# Side-chain changes in a nanobody against an IS110 family transposase

Target, an IS110 family transposase from *Paenibacillus* (possibly one domain): MQPVVGIDVAKGISVIQAFIDRNEPYGRMKNLQHGEKGFEQLGELLETLKQASGVEPVVVLEATGHYHRSLTEYLKRSGWTHYIV

Starting nanobody, numbered sequentially along the chain: EVQLQASGGGFVQPGGSLRLSCAASGARFEYYAMGWFRQAPGKEREFVSAIGGGPSGTHYYADSVKGRFTISRDNSKNTVYLQMNSLRAEDTATYYCAWGPNTRSVEEVDYWGQGTQVTVSS

Predicted structure:
Amino acid sequence: MQPVVGIDVAKGISVIQAFIDRNEPYGRMKNLQHGEKGFEQLGELLETLKQASGVEPVVVLEATGHYHRSLTEYLKRSGWTHYIV
Amino acid sequence: EVQLQASGGGFVQPGGSLRLSCAASGARFEYYAMGWFRQAPGKEREFVSAIGGGPSGTHYYADSVKGRFTISRDNSKNTVYLQMNSLRAEDTATYYCAWGPNTRSVEEVDYWGQGTQVTVSS
Repeated sequence: MQPVVGIDVAKGISVIQAFIDRNEPYGRMKNLQHGEKGFEQLGELLETLKQASGVEPVVVLEATGHYHRSLTEYLKRSGWTHYIV
Repeated sequence: EVQLQASGGGFVQPGGSLRLSCAASGARFEYYAMGWFRQAPGKEREFVSAIGGGPSGTHYYADSVKGRFTISRDNSKNTVYLQMNSLRAEDTATYYCAWGPNTRSVEEVDYWGQGTQVTVSS
């Protein structure tokens, strides 16, 4: 089991979908506003996914240009494993 | 799609007890939180209790129900229960089952049941 949060990054906003396992959605697709509150909501989702699965989740970002910088800085600061595709 | 079937409401005198049940459909129920909210006429829907997903789901209670209400789940039956003891008139409301990754605030709930009426009156 490898939980994943997929993020489609856009200007100031992202679309996120958690997965409890490969090809298995966990909860609904959600919008994430970039900024302190949005990043806290992402962190809470990642912790929830970790507790539900018992496994450290991984974040996968799909981005165009430089819109993902604040998000990757948050993920790095918070210690979440992430990859940009 | 998740479907939630809540039951167990009714009329009870102050000090009495009721047990609510909510059966859920869909895959991987053991990974999701389930919970209960309530709404009295003219009031906003408020959090009552939740039980988290995973091997040792955390139990949460609103301050107004701590010590009187107990949430539990049976993952073999995909069902959450709310045991309500020492009921008071202020507990009168429609009780709604909630489901999702987090069920501790109205904004975070993914799916709702239709509700079951609890009436506490002399």

All structures and binding outcomes here are computer predictions, not measurements.

## E108→N

In silico, E108→N sharply lowered affinity. In CDR3, E108 had lain near the target's like-charged E44, so a neutral amide might have seemed a relief. Yet the mutant could not be placed reliably, a result that this contact does not explain.

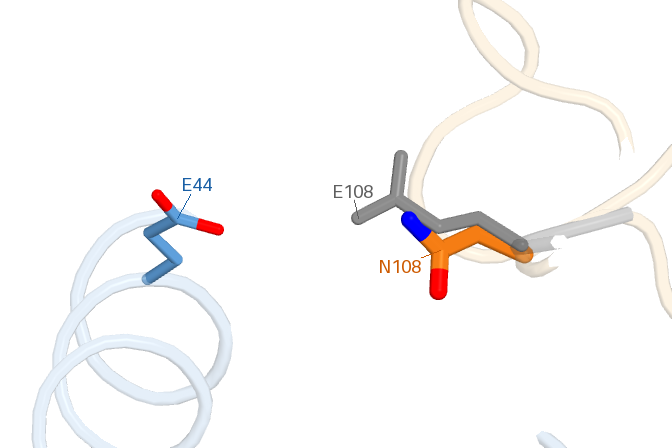
E108→N overlaid on the earlier pose near target E44, with the old side chain gray, the new one orange and the target blue. In every panel, a dashed line is a polar contact in that particular model; some don't hold up in repeat predictions, and the text doesn't count them.

## R28→K

For the R28→K mutant, binding probably deteriorated greatly. The nanobody's R28, in CDR1, had formed a salt bridge with target E24. Lysine kept the charge but gave no dependable pose, suggesting that arginine's reach or broad guanidinium group mattered.

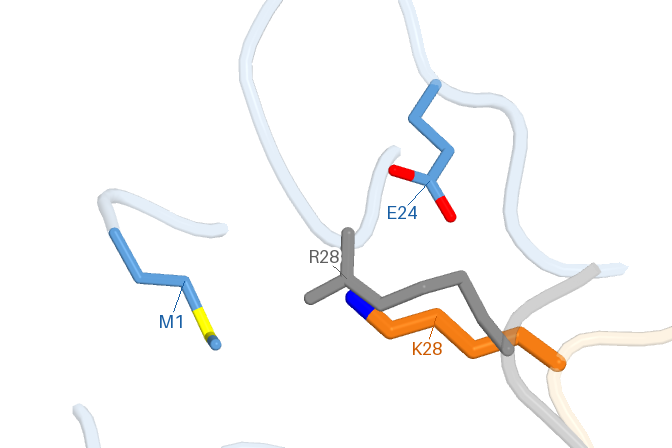
R28→K overlaid on the earlier pose, with target M1 and E24.

## Y31→D

Versus the working design, Y31→D was predicted to bind far worse. Y31 in CDR1 had rested against target I20 and A52 and made a backbone hydrogen bond to Y26. The mutant's position was uncertain; a small, charged side chain presumably suited this nonpolar patch poorly.

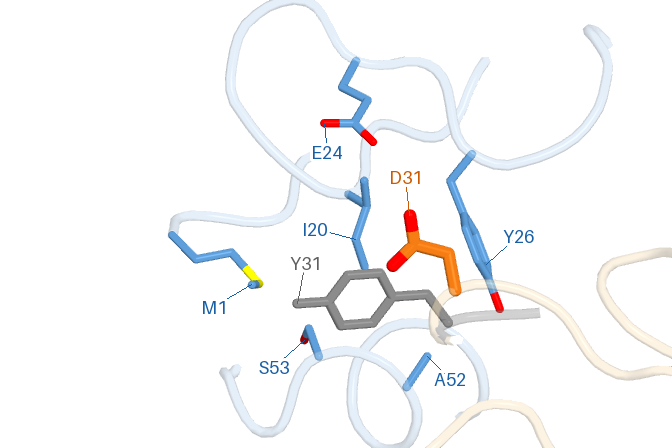
Y31→D overlaid on the earlier pose, with target I20, Y26, A52 and neighbors.

## G54→S/D110→Y

G54→S/D110→Y greatly reduced computed affinity. G54 in CDR2 had only grazed target Q51 and A52, whereas D110 in CDR3 had formed salt bridges with target R28 and K30 and a hydrogen bond to that arginine's backbone. No reliable complex emerged, and either change could have been responsible.

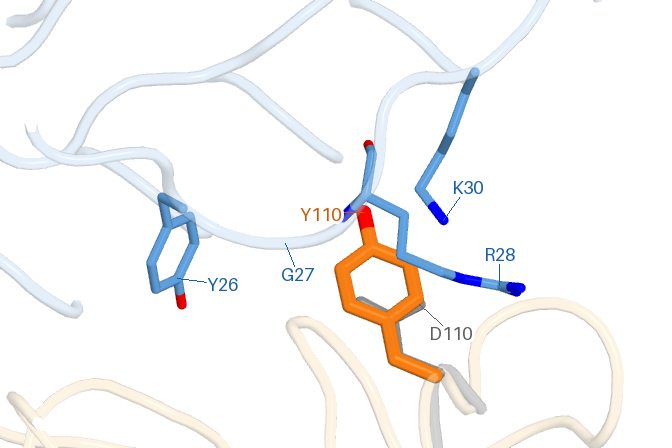
D110→Y overlaid on the earlier pose, with target Y26, G27, R28 and K30.

## D110→N

With D110→N, predicted binding improved. Asparagine gave up the salt bridges but still lay against target R28, with a backbone hydrogen bond. Meanwhile, the nanobody's E108 traded its proximity to target E44 for a salt bridge with K30, and Y31 gained contact with target S53. The benefit may have come from this rearrangement. The mutant became the working design.

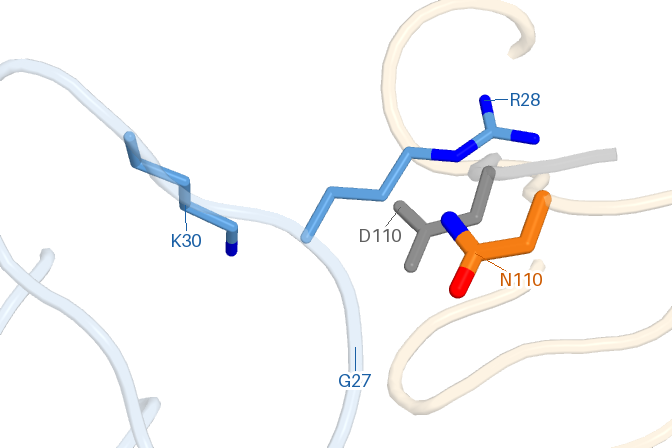
D110→N beside target G27, R28 and K30.

## G53→P

Compared with the working design, G53→P was expected to bind better. The CDR2 glycine had merely brushed target Q51 and A52, while proline settled against T48 and A52 on the helix. Its ring plausibly added nonpolar contact and stiffened the loop. Although Y31 lost its contact with target S53, the change was kept.

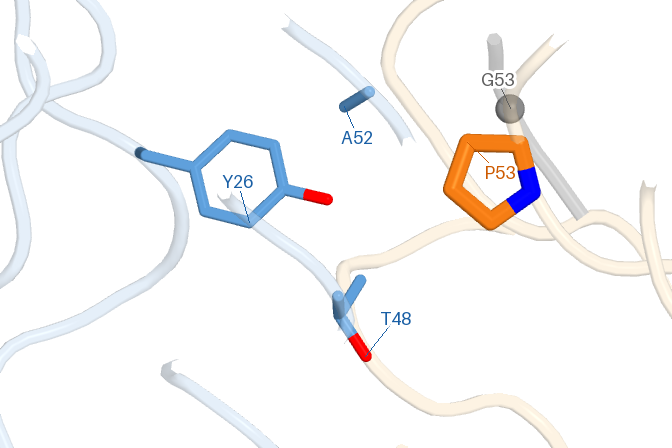
G53→P beside target Y26, T48 and A52.

## Y32→E/P101→L/V109→T

In silico, Y32→E/P101→L/V109→T weakened binding severely. Y32 in CDR1 and P101 in CDR3 had both leaned on target Y26, with P101 also covering G27; V109 had scarcely reached target R28. The mutant had no well-defined pose. Disrupted packing around Y26 was a likely cause, though no change was isolated.

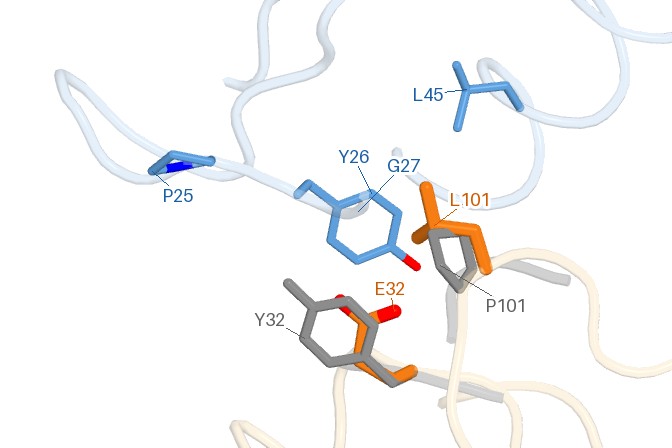
Y32→E and P101→L overlaid on the earlier pose, with target P25, Y26, G27 and L45.

## P53→L/Y111→L

For P53→L/Y111→L, binding probably fell steeply, and the complex became uncertain. P53 had fitted against target T48 and A52, while Y111 in CDR3 had made no consistent target contact. Losing proline's compact ring may have hurt, but so might losing a tyrosine that supported the nanobody's own loop.

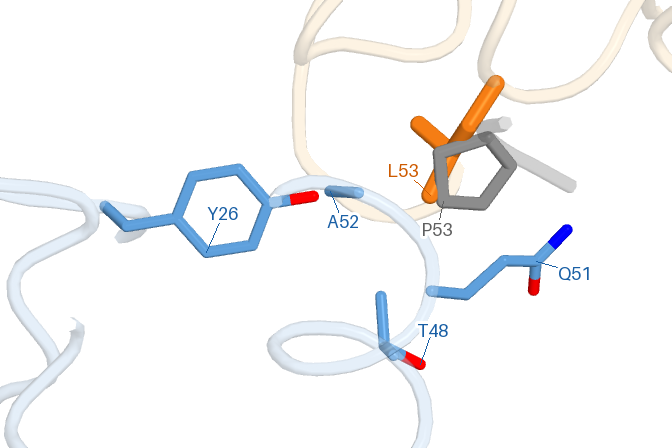
P53→L beside target Y26, T48, Q51 and A52.

## G54→Y

Against the working design, G54→Y was modelled as a far weaker binder. Glycine had skimmed target Q51, and the much larger tyrosine only skimmed Q51 and A52. These contacts do not account for the loss; the loop may have needed glycine's conformational freedom.

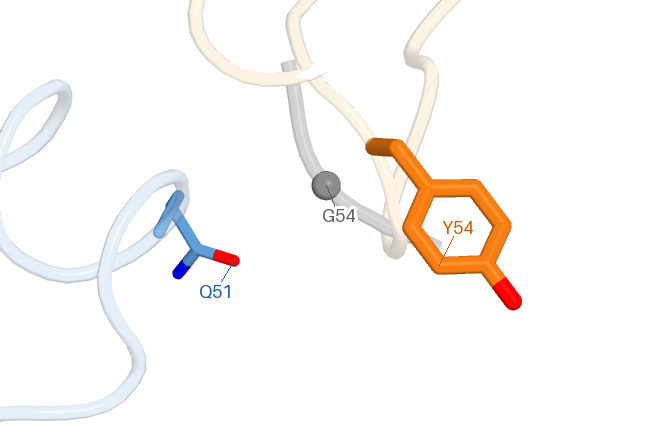
G54→Y beside target Q51.

## Y31→P/P53→A/G54→L

Y31→P/P53→A/G54→L lowered computed affinity drastically, leaving no trustworthy pose. The mutant gave up the tyrosine that had contacted target M1, I20, Y26 and A52, the proline against T48 and A52, and the glycine near Q51. Proline at 31 also removed a backbone NH. The individual costs could not be separated.

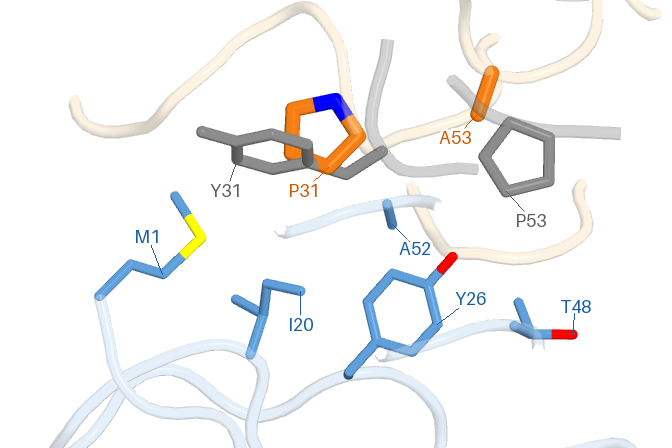
Y31→P and P53→A beside target M1, I20, Y26, T48 and A52.

## G52→Y/N102→T/E108→D

For G52→Y/N102→T/E108→D, predicted binding strengthened. In CDR2, G52 had lacked a stable contact, but tyrosine lay against target E44 and hydrogen-bonded to it. In CDR3, T102 pressed against the same glutamate, which asparagine had hardly reached. D108 preserved the salt bridge with target K30, while Y31 lost contact with M1. Closer engagement of E44 plausibly explained the gain, and all three changes were carried forward together.

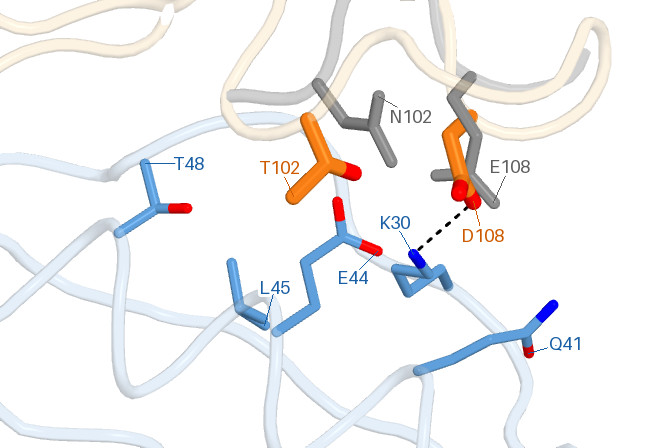
N102→T and E108→D beside target K30, Q41, E44, L45 and T48.

## S56→D

Versus the working design, S56→D was predicted to bind about equally well. The CDR2 serine had made glancing contact with target Q51, and aspartate made no lasting contact, suggesting a peripheral position. Serine was retained.

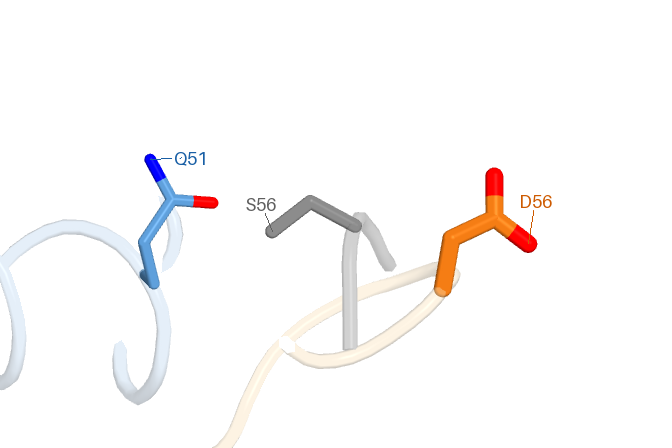
S56→D beside target Q51.

## Y31→H/G54→E

In silico, Y31→H/G54→E lowered affinity. Histidine preserved tyrosine's contacts with target I20, Y26 and A52, and E54 only grazed Q51 and A52. The nanobody's P55 and S56 moved against Q51 and P101 gained a backbone hydrogen bond to T48, but P53 lost contact with A52. New contacts thus did not guarantee a better prediction. Either the smaller ring or the loss of glycine could have been at fault.

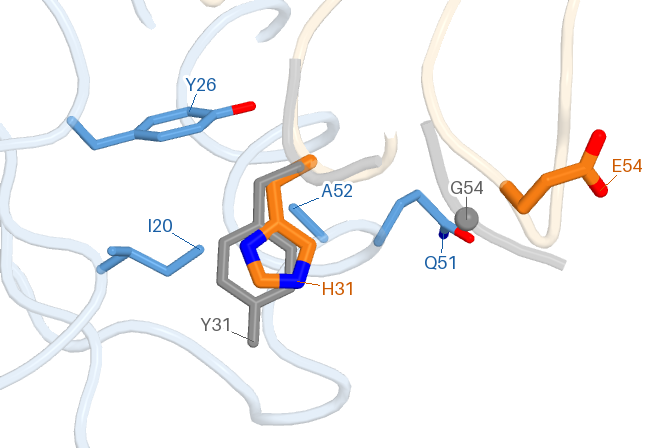
Y31→H and G54→E beside target I20, Y26, Q51 and A52.

## P53→S/G54→N/S56→I

For P53→S/G54→N/S56→I, binding probably suffered heavily, and the nanobody could not be positioned with confidence. Proline's fit against target T48 and A52 was sacrificed along with two residues that had lightly touched Q51. Altering the proline–glycine pair may have reshaped CDR2, although I56 could also have contributed.

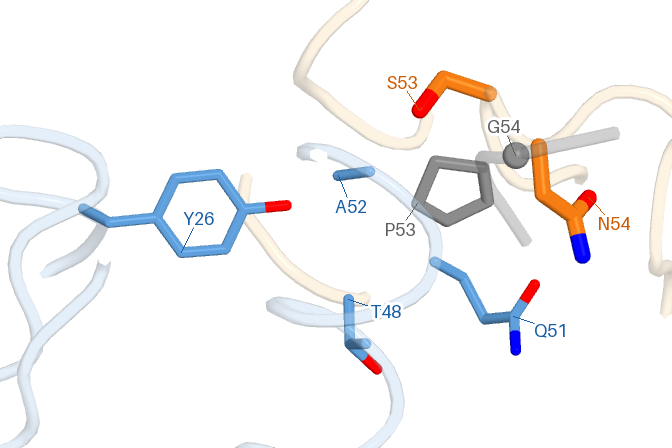
P53→S and G54→N beside target Y26, T48, Q51 and A52.

## S105→R/N110→D

Relative to the working design, S105→R/N110→D was expected to bind better. S105 in CDR3 had made no regular contact, whereas arginine lay along target Q41 and formed a salt bridge with E44. The restored D110 kept asparagine's contacts with target R28 and took over the K30 salt bridge from D108, which now made a backbone hydrogen bond to K30. Y111 also came to rest on target R28.

Both changes were kept. Since D110→N had helped earlier, either the preference at 110 depended on its surroundings or R105 outweighed a cost there.

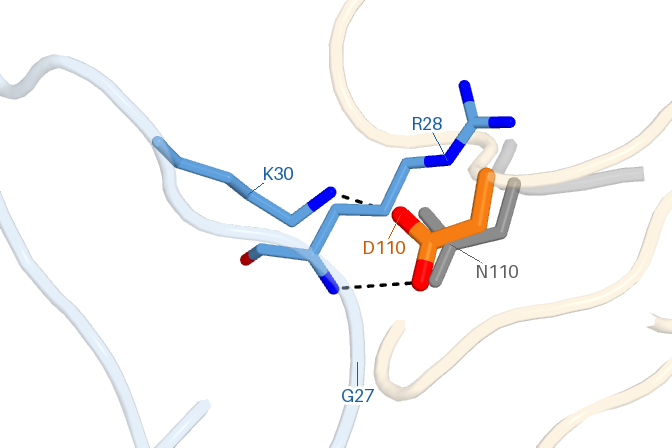
N110→D beside target G27, R28 and K30.

## P101→L/Y111→N

P101→L/Y111→N cut computed affinity sharply and left the pose unresolved. P101 had nestled against target Y26, G27 and L45, and Y111 against target R28. Leucine may have distorted CDR3, and asparagine offered no aromatic face to the arginine. Both mutants containing L101 fared badly, but neither tested it alone.

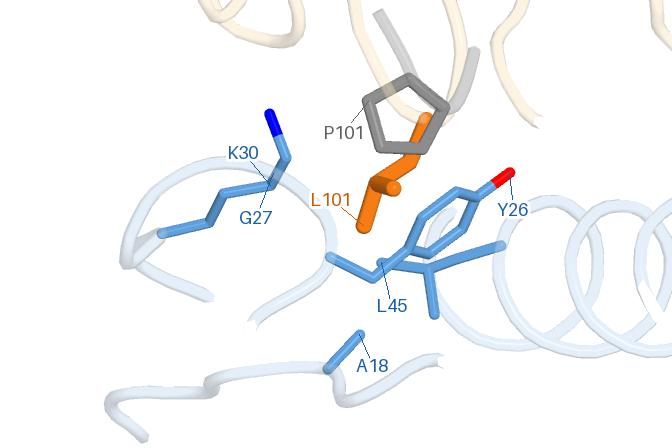
P101→L beside target A18, Y26, G27, K30 and L45.

## The final design

The best design carried G52→Y/G53→P/N102→T/S105→R/E108→D, with position 110 back at aspartate. It had a confidently modelled interface and was predicted to bind far better than the starting nanobody.

Final sequence: EVQLQASGGGFVQPGGSLRLSCAASGARFEYYAMGWFRQAPGKEREFVSAIYPGPSGTHYYADSVKGRFTISRDNSKNTVYLQMNSLRAEDTATYYCAWGPTTRRVEDVDYWGQGTQVTVSS

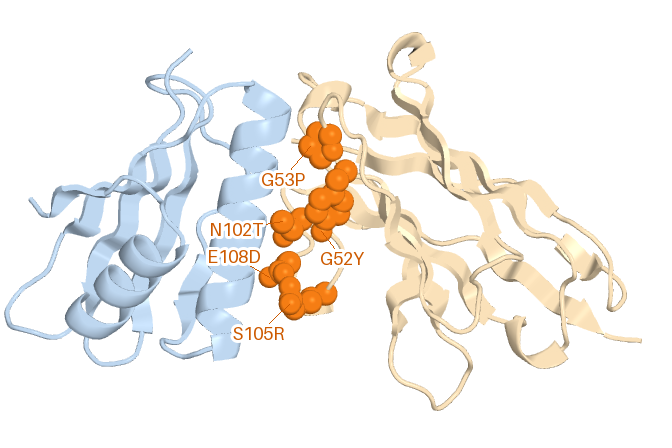
The final complex, with the target pale blue, the nanobody pale orange and side chains differing from the start as orange spheres.

## What the target favors

The predictions favored rings against the target's Y26 loop and adjoining helix: the nanobody's Y31 on I20 and A52, Y32 and P101 on Y26, and P53 on T48 and A52. They also favored surrounding target E44 with a hydrogen-bonding aromatic at 52, a threonine at 102 and an arginine at 105, although these arrived only in combination with other changes.

Elsewhere, the preferred charges complemented the target. The nanobody's R28 paired with E24, E107 with K37, and D110 with K30. Position 110 accepted aspartate or asparagine against the target's R28, which Y111 also contacted. Position 108 did best as an acid, with D108 hydrogen-bonding to target Q41 despite lying near E44.

The predictions argued against lysine at 28, aspartate at 31, asparagine at 108 and tyrosine at 54. Every mutant that replaced G54, P53 or P101 also fared worse, mostly alongside other changes, so these likely loop-shaping residues appeared best left in place.